# Editing a nanobody against Sm protein F

Target, eukaryotic Sm protein F: MSTFVPVNPTPFLHGLTGKPVMVKLKWGQEYKGFLVSVDSYMNLQLANTEEFVDGTSAGTLGEVLIRCNNVLYIRGIDEE

Starting nanobody: DVQLQESGGGSVQAGGSLTLSCTASGLTSGKPFTGWYRQAPGKERELIATIGPDDSITYKDSVQGRFIITRDNTGDNTKSTVTLQMNRLKPEDTAVYYCNTAEPGRIRMTWGQGTRVTVSS

Predicted starting complex, target first:
Amino acid sequence: MSTFVPVNPTPFLHGLTGKPVMVKLKWGQEYKGFLVSVDSYMNLQLANTEEFVDGTSAGTLGEVLIRCNNVLYIRGIDEE
Amino acid sequence: DVQLQESGGGSVQAGGSLTLSCTASGLTSGKPFTGWYRQAPGKERELIATIGPDDSITYKDSVQGRFIITRDNTGDNTKSTVTLQMNRLKPEDTAVYYCNTAEPGRIRMTWGQGTRVTVSS
Repeated sequence: MSTFVPVNPTPFLHGLTGKPVMVKLKWGQEYKGFLVSVDSYMNLQLANTEEFVDGTSAGTLGEVLIRCNNVLYIRGIDEE
Repeated sequence: DVQLQESGGGSVQAGGSLTLSCTASGLTSGKPFTGWYRQAPGKERELIATIGPDDSITYKDSVQGRFIITRDNTGDNTKSTVTLQMNRLKPEDTAVYYCNTAEPGRIRMTWGQGTRVTVSS
């Protein structure tokens, strides 16, 4: 019986914690802010967040909780 | 421009307490996003606590219940003081502690120089 090691994306997400990120939803919205927490279900908590729709700022939000099932991707971004 | 100063670091025996302070000046809003980070020898810098412009607070699990972040709300929009009360310190808490700030809705951060905390067993 071979040893099975499941792929776990949690180390990648924990590496982004405390850093500015861009989160793209499957539905087209984008959120730019600080990734402050990732829970065990891989839901993302962002702080100091700005929302973009079609590349245009749709406003400044404070804390945003993004459920993992809505996320298309997350990436780190450079400071402004 | 925004300037930051951390203070309050020092040496303490395990079980002890320290209070760190992060004072920012040159702000346009007196309630920036503020984060506390630490970097232990040989390790990457890690986020441990935040307080947002809306006073929402987040803690890393390893410090939850032992560390308390607070903001001093003075009404002066050019300054912000955020403190980190660290209780029941452990040798594993030994690190250089940094704060940062970002203006509300912005991701451009200003970092301090860091303050060293040493916890001896």

The site spanned the target's strand residues Gly18, Pro20, Lys32 to Val36, Gln45, Ala47 and Glu50, along with loop residues Asn48, Thr60, Glu63 and Ile77 to Glu80. The nanobody approached it with all three CDR loops and with framework residues Tyr37 and Leu47. Numbering runs sequentially along each chain rather than following an antibody scheme.

Every structure and binding effect here was computed, and none was measured. At each step, a script edited the running best, which at first was the starting nanobody.

## The loops around the target's Asn48

Grafting glycine 105 to serine onto the running best greatly loosened its predicted grip on the target. In CDR3, the backbone of Gly105 had hydrogen-bonded to the target's Asn48, but the serine variant could not be placed reliably. Glycine can adopt backbone angles that other residues resist, and this loop may have needed that freedom.

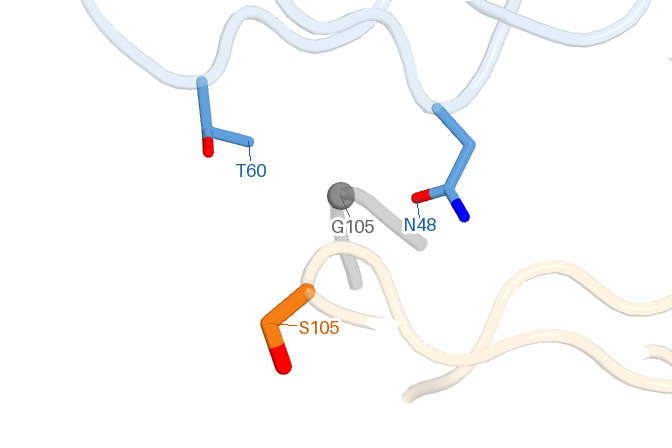
Glycine 105 to serine, overlaid on the earlier pose near the target's Asn48 and Thr60, with the old side chain gray, the new one orange and target residues blue. The close-ups each come from a single predicted structure, whose polar contacts are dashed; the text goes by what most predictions agree on, which may be fewer bonds.

In terms of predicted binding, phenylalanine 33 to leucine with arginine 108 to histidine was a large step backward. Phe33 in CDR1 had rested against the target's Phe34, Val36, Ala47 and Asn48, while Arg108 in CDR3 lay against its Glu80. No dependable binding arrangement emerged. Losing either the broad aromatic ring or the long, positive side chain could have been responsible.

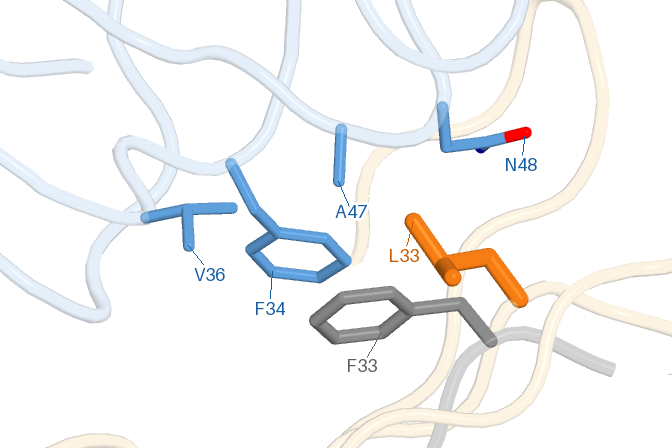
Phenylalanine 33 to leucine, with the target's Phe34, Val36, Ala47 and Asn48.

With serine 56 to histidine and glutamate 103 to proline in place, the target was predicted to be engaged far better than by the running best. In CDR2, Ser56 had only grazed the target's Glu63, whereas the larger histidine settled against it. In CDR3, Pro103 preserved the backbone hydrogen bond to the target's Asn48, and may have helped by stiffening the loop or removing a negative charge near an acidic surface. The binder's Thr58 lost its hold on the target's Val36 and Gln45. Neither edit could be credited alone, and both were carried forward.

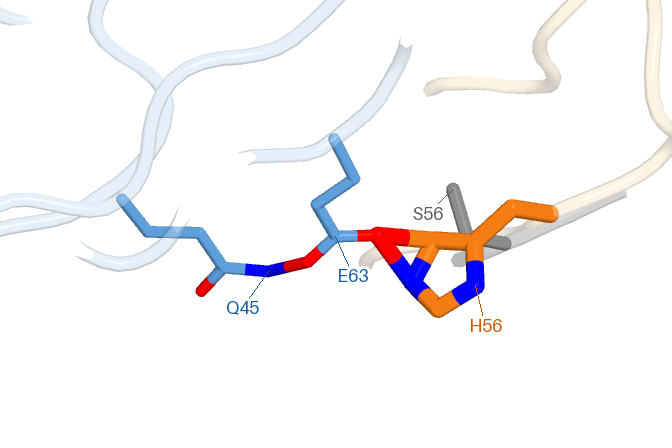
Serine 56 to histidine, with the target's Gln45 and Glu63.

Grafting phenylalanine 33 to valine and proline 103 to leucine onto the new running best sharply weakened its modelled grip. Phe33 had covered the target's Phe34, Ala47 and Asn48, and Pro103's backbone had bonded to that same asparagine. The variant's position on the target was uncertain. Valine offers much less surface than phenylalanine and leucine lacks proline's rigidity, so either could have mattered.

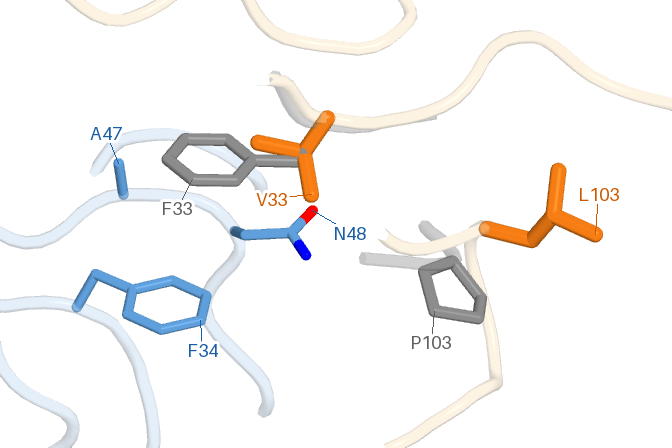
Phenylalanine 33 to valine and proline 103 to leucine, overlaid on the earlier pose with the target's Phe34, Ala47 and Asn48.

## CDR3 beside the target's Phe34 and Asn48

In terms of predicted binding, asparagine 100 to methionine was an improvement over the running best. Asn100 had made no lasting contact, but methionine reached the target's Phe34, a natural partner for a flexible, nonpolar side chain. Elsewhere in CDR3, Met109 gained contact with the target's Pro20 and a backbone hydrogen bond to its Glu79, while Arg106 replaced Arg108 in packing against its Glu80. The benefit may therefore have extended along the loop. Met100 joined the running best.

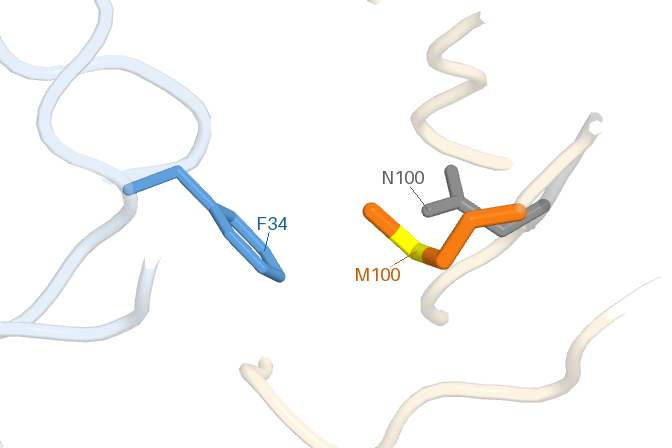
Asparagine 100 to methionine, with the target's Phe34.

With proline 103 to leucine and glycine 105 to valine in place, the target was engaged less well in the prediction. Both positions kept their backbone bonds to the target's Asn48, and valine even added contacts with its Glu50 and Thr60. However, the binder's Met109 lost its bond to the target's Glu79. Replacing proline and glycine together may have disturbed the loop's preferred shape.

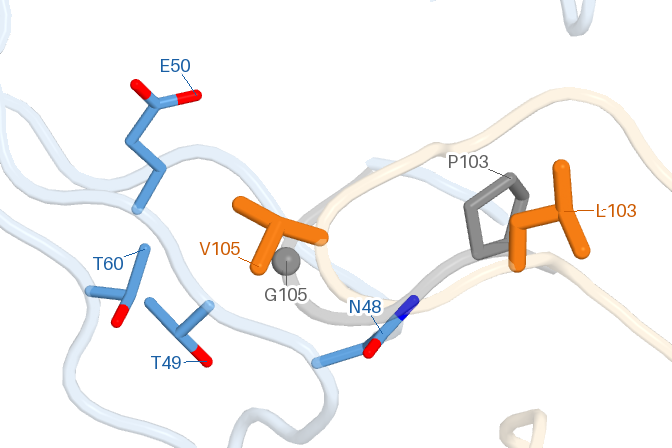
Glycine 105 to valine and proline 103 to leucine, with the target's Asn48, Thr49, Glu50 and Thr60.

## CDR2 and the neighboring strands

Grafting histidine 56 to tyrosine onto the running best left its predicted grip about the same. Tyrosine lay against the target's Glu63 just as histidine had, suggesting that either ring could supply this contact. His56 stayed.

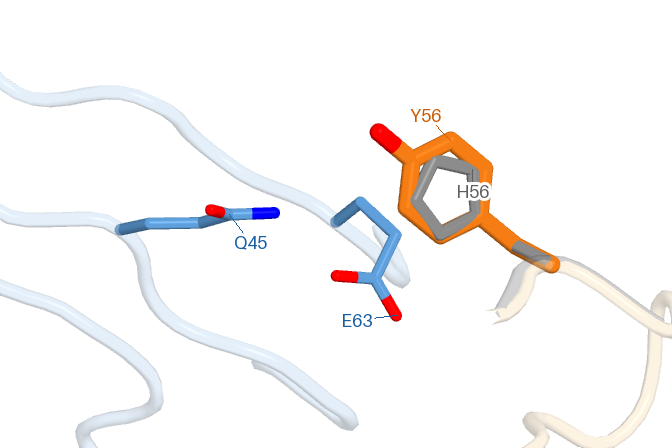
Histidine 56 to tyrosine, with the target's Gln45 and Glu63.

In terms of modelled binding, threonine 58 to valine with isoleucine 107 to valine was neither a clear gain nor a clear loss. In CDR2, Thr58 had only brushed the target, while Val58 made nonpolar contact with its Val36. In CDR3, the shorter Val107 kept isoleucine's contacts with the target's Pro20, Lys32, Gly33, Phe34 and Glu80 but no longer reached Ile77 or Glu79. The edits may have offset each other or both mattered little, and neither was kept.

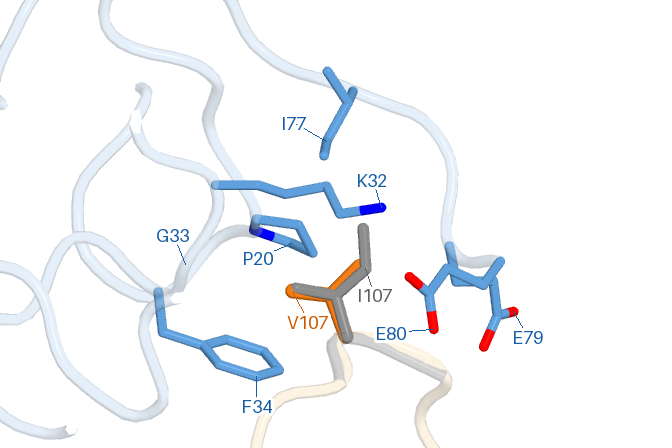
Isoleucine 107 to valine, with the target's Pro20, Lys32, Gly33, Phe34, Ile77, Glu79 and Glu80.

With proline 53 to alanine in place, the target was predicted to be engaged about as well as before. This CDR2 proline had only skimmed the target's Asn48, and alanine made no consistent contact, so there was apparently little to lose. The running best retained Pro53.

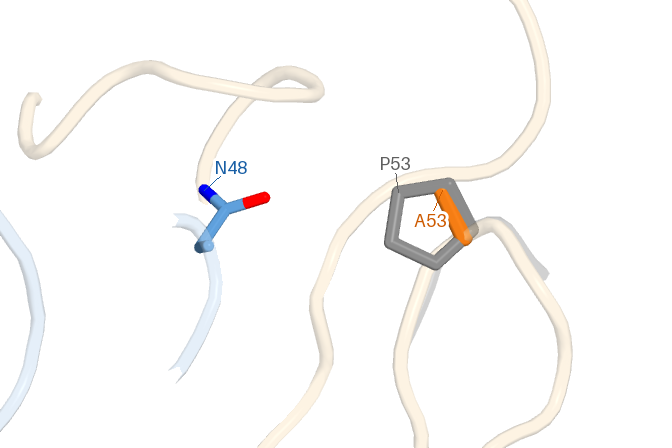
Proline 53 to alanine, with the target's Asn48.

## From the target's Phe34 to its acidic tail

Grafting alanine 102 to tyrosine onto the running best greatly loosened its computed grip. In CDR3, Ala102 had sat against the target's Phe34, and with tyrosine there the complex had no trustworthy arrangement. A space that suited a methyl group probably could not accommodate a whole ring.

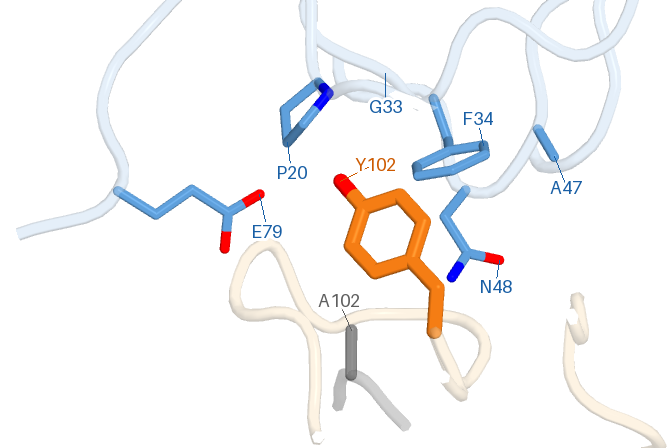
Alanine 102 to tyrosine, with the target's Pro20, Gly33, Phe34, Ala47, Asn48 and Glu79.

In terms of predicted binding, methionine 100 to asparagine with arginine 106 to threonine was a major setback. Asn100 hardly reached the target's Phe34. Thr106 retained the backbone bond to its Asn48 but lost arginine's packing and salt bridge with Glu80. The binder's Phe33 gained the target's Val36, but Gly105, Ile107 and Met109 each gave up an interaction. Reversing the methionine edit probably explained part of the decline, and the missing charge may have added to it.

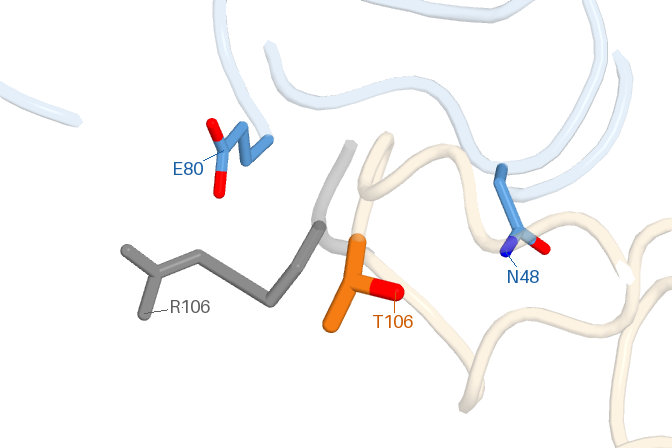
Arginine 106 to threonine, with the target's Asn48 and Glu80.

With glycine 105 to leucine in place, the modelled target was engaged worse than by the running best. Leucine kept the backbone bond to the target's Asn48 and added contact with its Thr60, so the contacts did not explain the loss. Serine and valine had also appeared here in poorer variants, which fitted a need for glycine's backbone freedom.

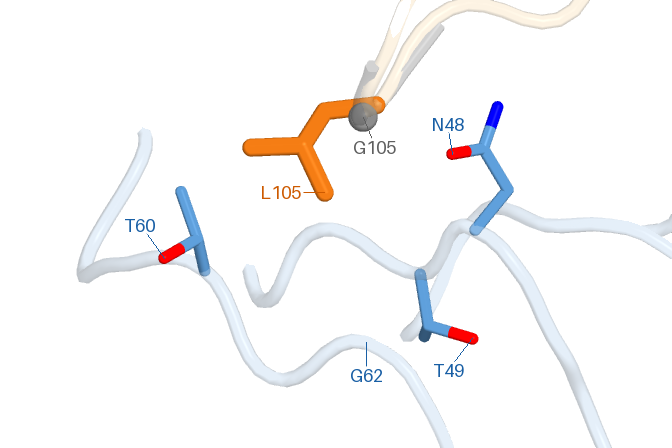
Glycine 105 to leucine, with the target's Asn48, Thr49, Thr60 and Gly62.

Grafting alanine 102 to isoleucine and isoleucine 107 to leucine onto the running best substantially weakened its predicted hold. Ile102 still met the target's Phe34, but Leu107 reached only Lys32, Gly33 and Phe34, abandoning Pro20, Ile77, Glu79 and Glu80. The binder's Phe33 and Gly105 both lost the target's Asn48, and new contacts elsewhere, including a hydrogen bond from His56 to the target's Gln45, did not compensate. Extra bulk at 102, different branching at 107, or both may have shifted the fit.

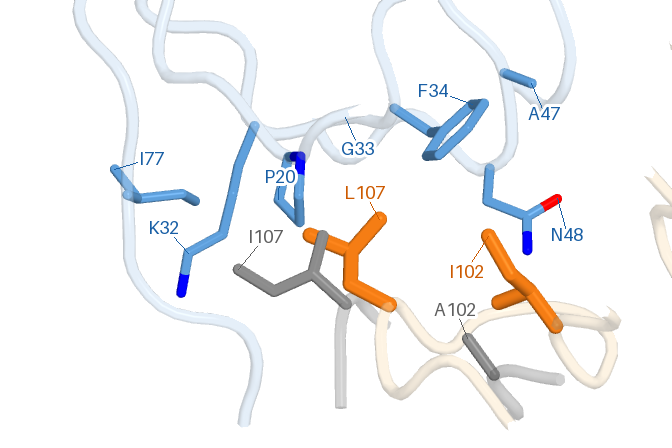
Isoleucine 107 to leucine and alanine 102 to isoleucine, with the target's Pro20, Lys32, Gly33, Phe34, Ala47, Asn48 and Ile77.

In terms of computed binding, methionine 109 to phenylalanine was a step backward. The ring still touched the target's Pro20 and Phe34, but methionine's packing and backbone bond with Glu79 disappeared, as did the binder's Arg106 packing against the target's Glu80. A flexible chain seemed to fit this end of CDR3 better than a rigid ring.

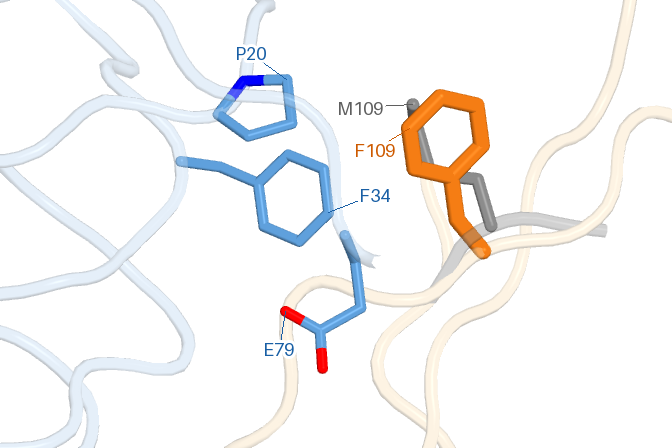
Methionine 109 to phenylalanine, with the target's Pro20, Phe34 and Glu79.

## The nonpolar patch and its charged rim

With phenylalanine 33 to alanine in place, the target was predicted to be engaged far worse. The edit removed the ring that had covered the target's Phe34, Ala47 and Asn48, and the binder could no longer be positioned with confidence. This lone edit showed the importance of Phe33, and suggested that its loss had also hurt the leucine and valine variants.

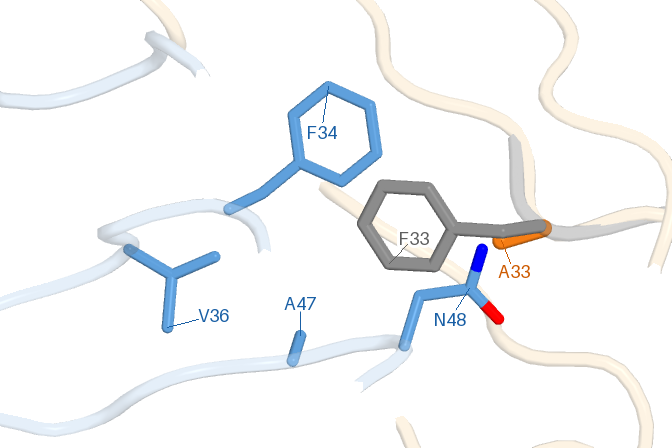
Phenylalanine 33 to alanine, overlaid on the earlier pose with the target's Phe34, Val36, Ala47 and Asn48.

Grafting arginine 106 to serine and methionine 109 to phenylalanine onto the running best loosened its expected grip. Ser106 kept the backbone bond to the target's Asn48 but lost Glu80, as did the binder's Ile107. Phe109 touched the target's Pro20, Phe34 and Glu79, again without the backbone bond. Because Phe109 alone had caused a similar decline, the cost of losing the salt bridge remained unclear.

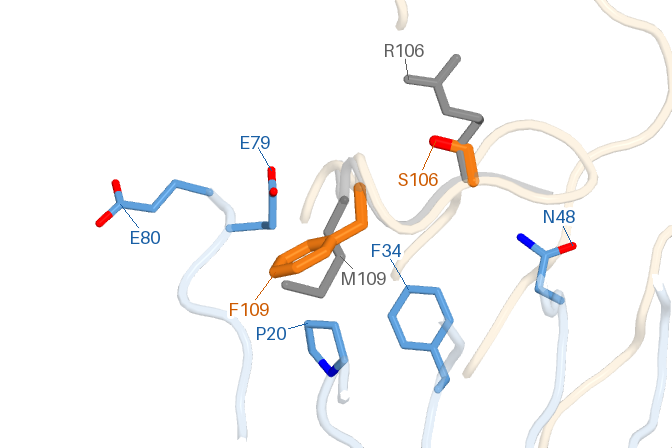
Methionine 109 to phenylalanine and arginine 106 to serine, with the target's Pro20, Phe34, Asn48, Glu79 and Glu80.

In terms of predicted binding, isoleucine 107 to aspartate was a large step backward. Aspartate formed a salt bridge with the target's Lys32, but gave up the rest of isoleucine's broad footprint and brought a negative charge close to its Glu79. The binder's Arg106 also lost the target's Glu80, and Met109 lost its bond to Glu79. The new charge pair apparently could not make up for the repulsion and lost nonpolar packing.

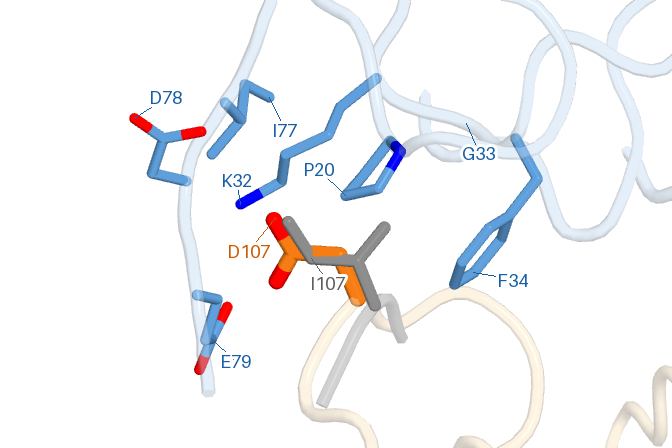
Isoleucine 107 to aspartate, with the target's Pro20, Lys32, Gly33, Phe34, Ile77, Asp78 and Glu79.

## What this target wants from a binder

The best design overall carried serine 56 to histidine, asparagine 100 to methionine and glutamate 103 to proline. It had a confidently modelled interface and was predicted to bind far better than the starting nanobody.

Final nanobody: DVQLQESGGGSVQAGGSLTLSCTASGLTSGKPFTGWYRQAPGKERELIATIGPDDHITYKDSVQGRFIITRDNTGDNTKSTVTLQMNRLKPEDTAVYYCMTAPPGRIRMTWGQGTRVTVSS

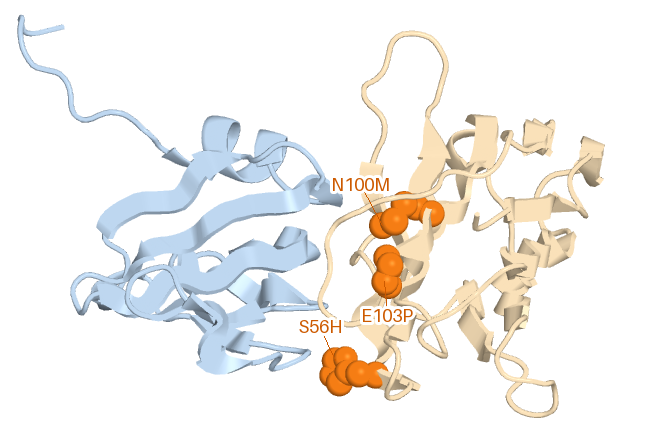
The whole final complex, with the target pale blue, the binder pale orange and side chains that differ from the start as orange spheres.

The predictions favored nonpolar side chains of the right shape around the target's Phe34: the binder's large Phe33, small Ala102, flexible Met100 and Met109, and branched Ile107. Valine was tolerated at 107, though only tested alongside another edit.

At the target's Asn48, they favored backbone hydrogen bonds from a loop containing Pro103, Gly105 and Arg106. That arginine also paired with the target's Glu80, although its charge was never tested alone. Histidine and tyrosine served about equally at binder position 56, beside the target's Glu63. Framework residues Tyr37 and Leu47 continued to meet the target around Gly18 and Val36 but were never edited.

The predictions argued against shrinking the binder's residue 33, enlarging 102, replacing Gly105, putting a negative charge at 107 or placing phenylalanine at 109. They favored added contacts only when the existing packing and CDR3 hydrogen bonds were preserved.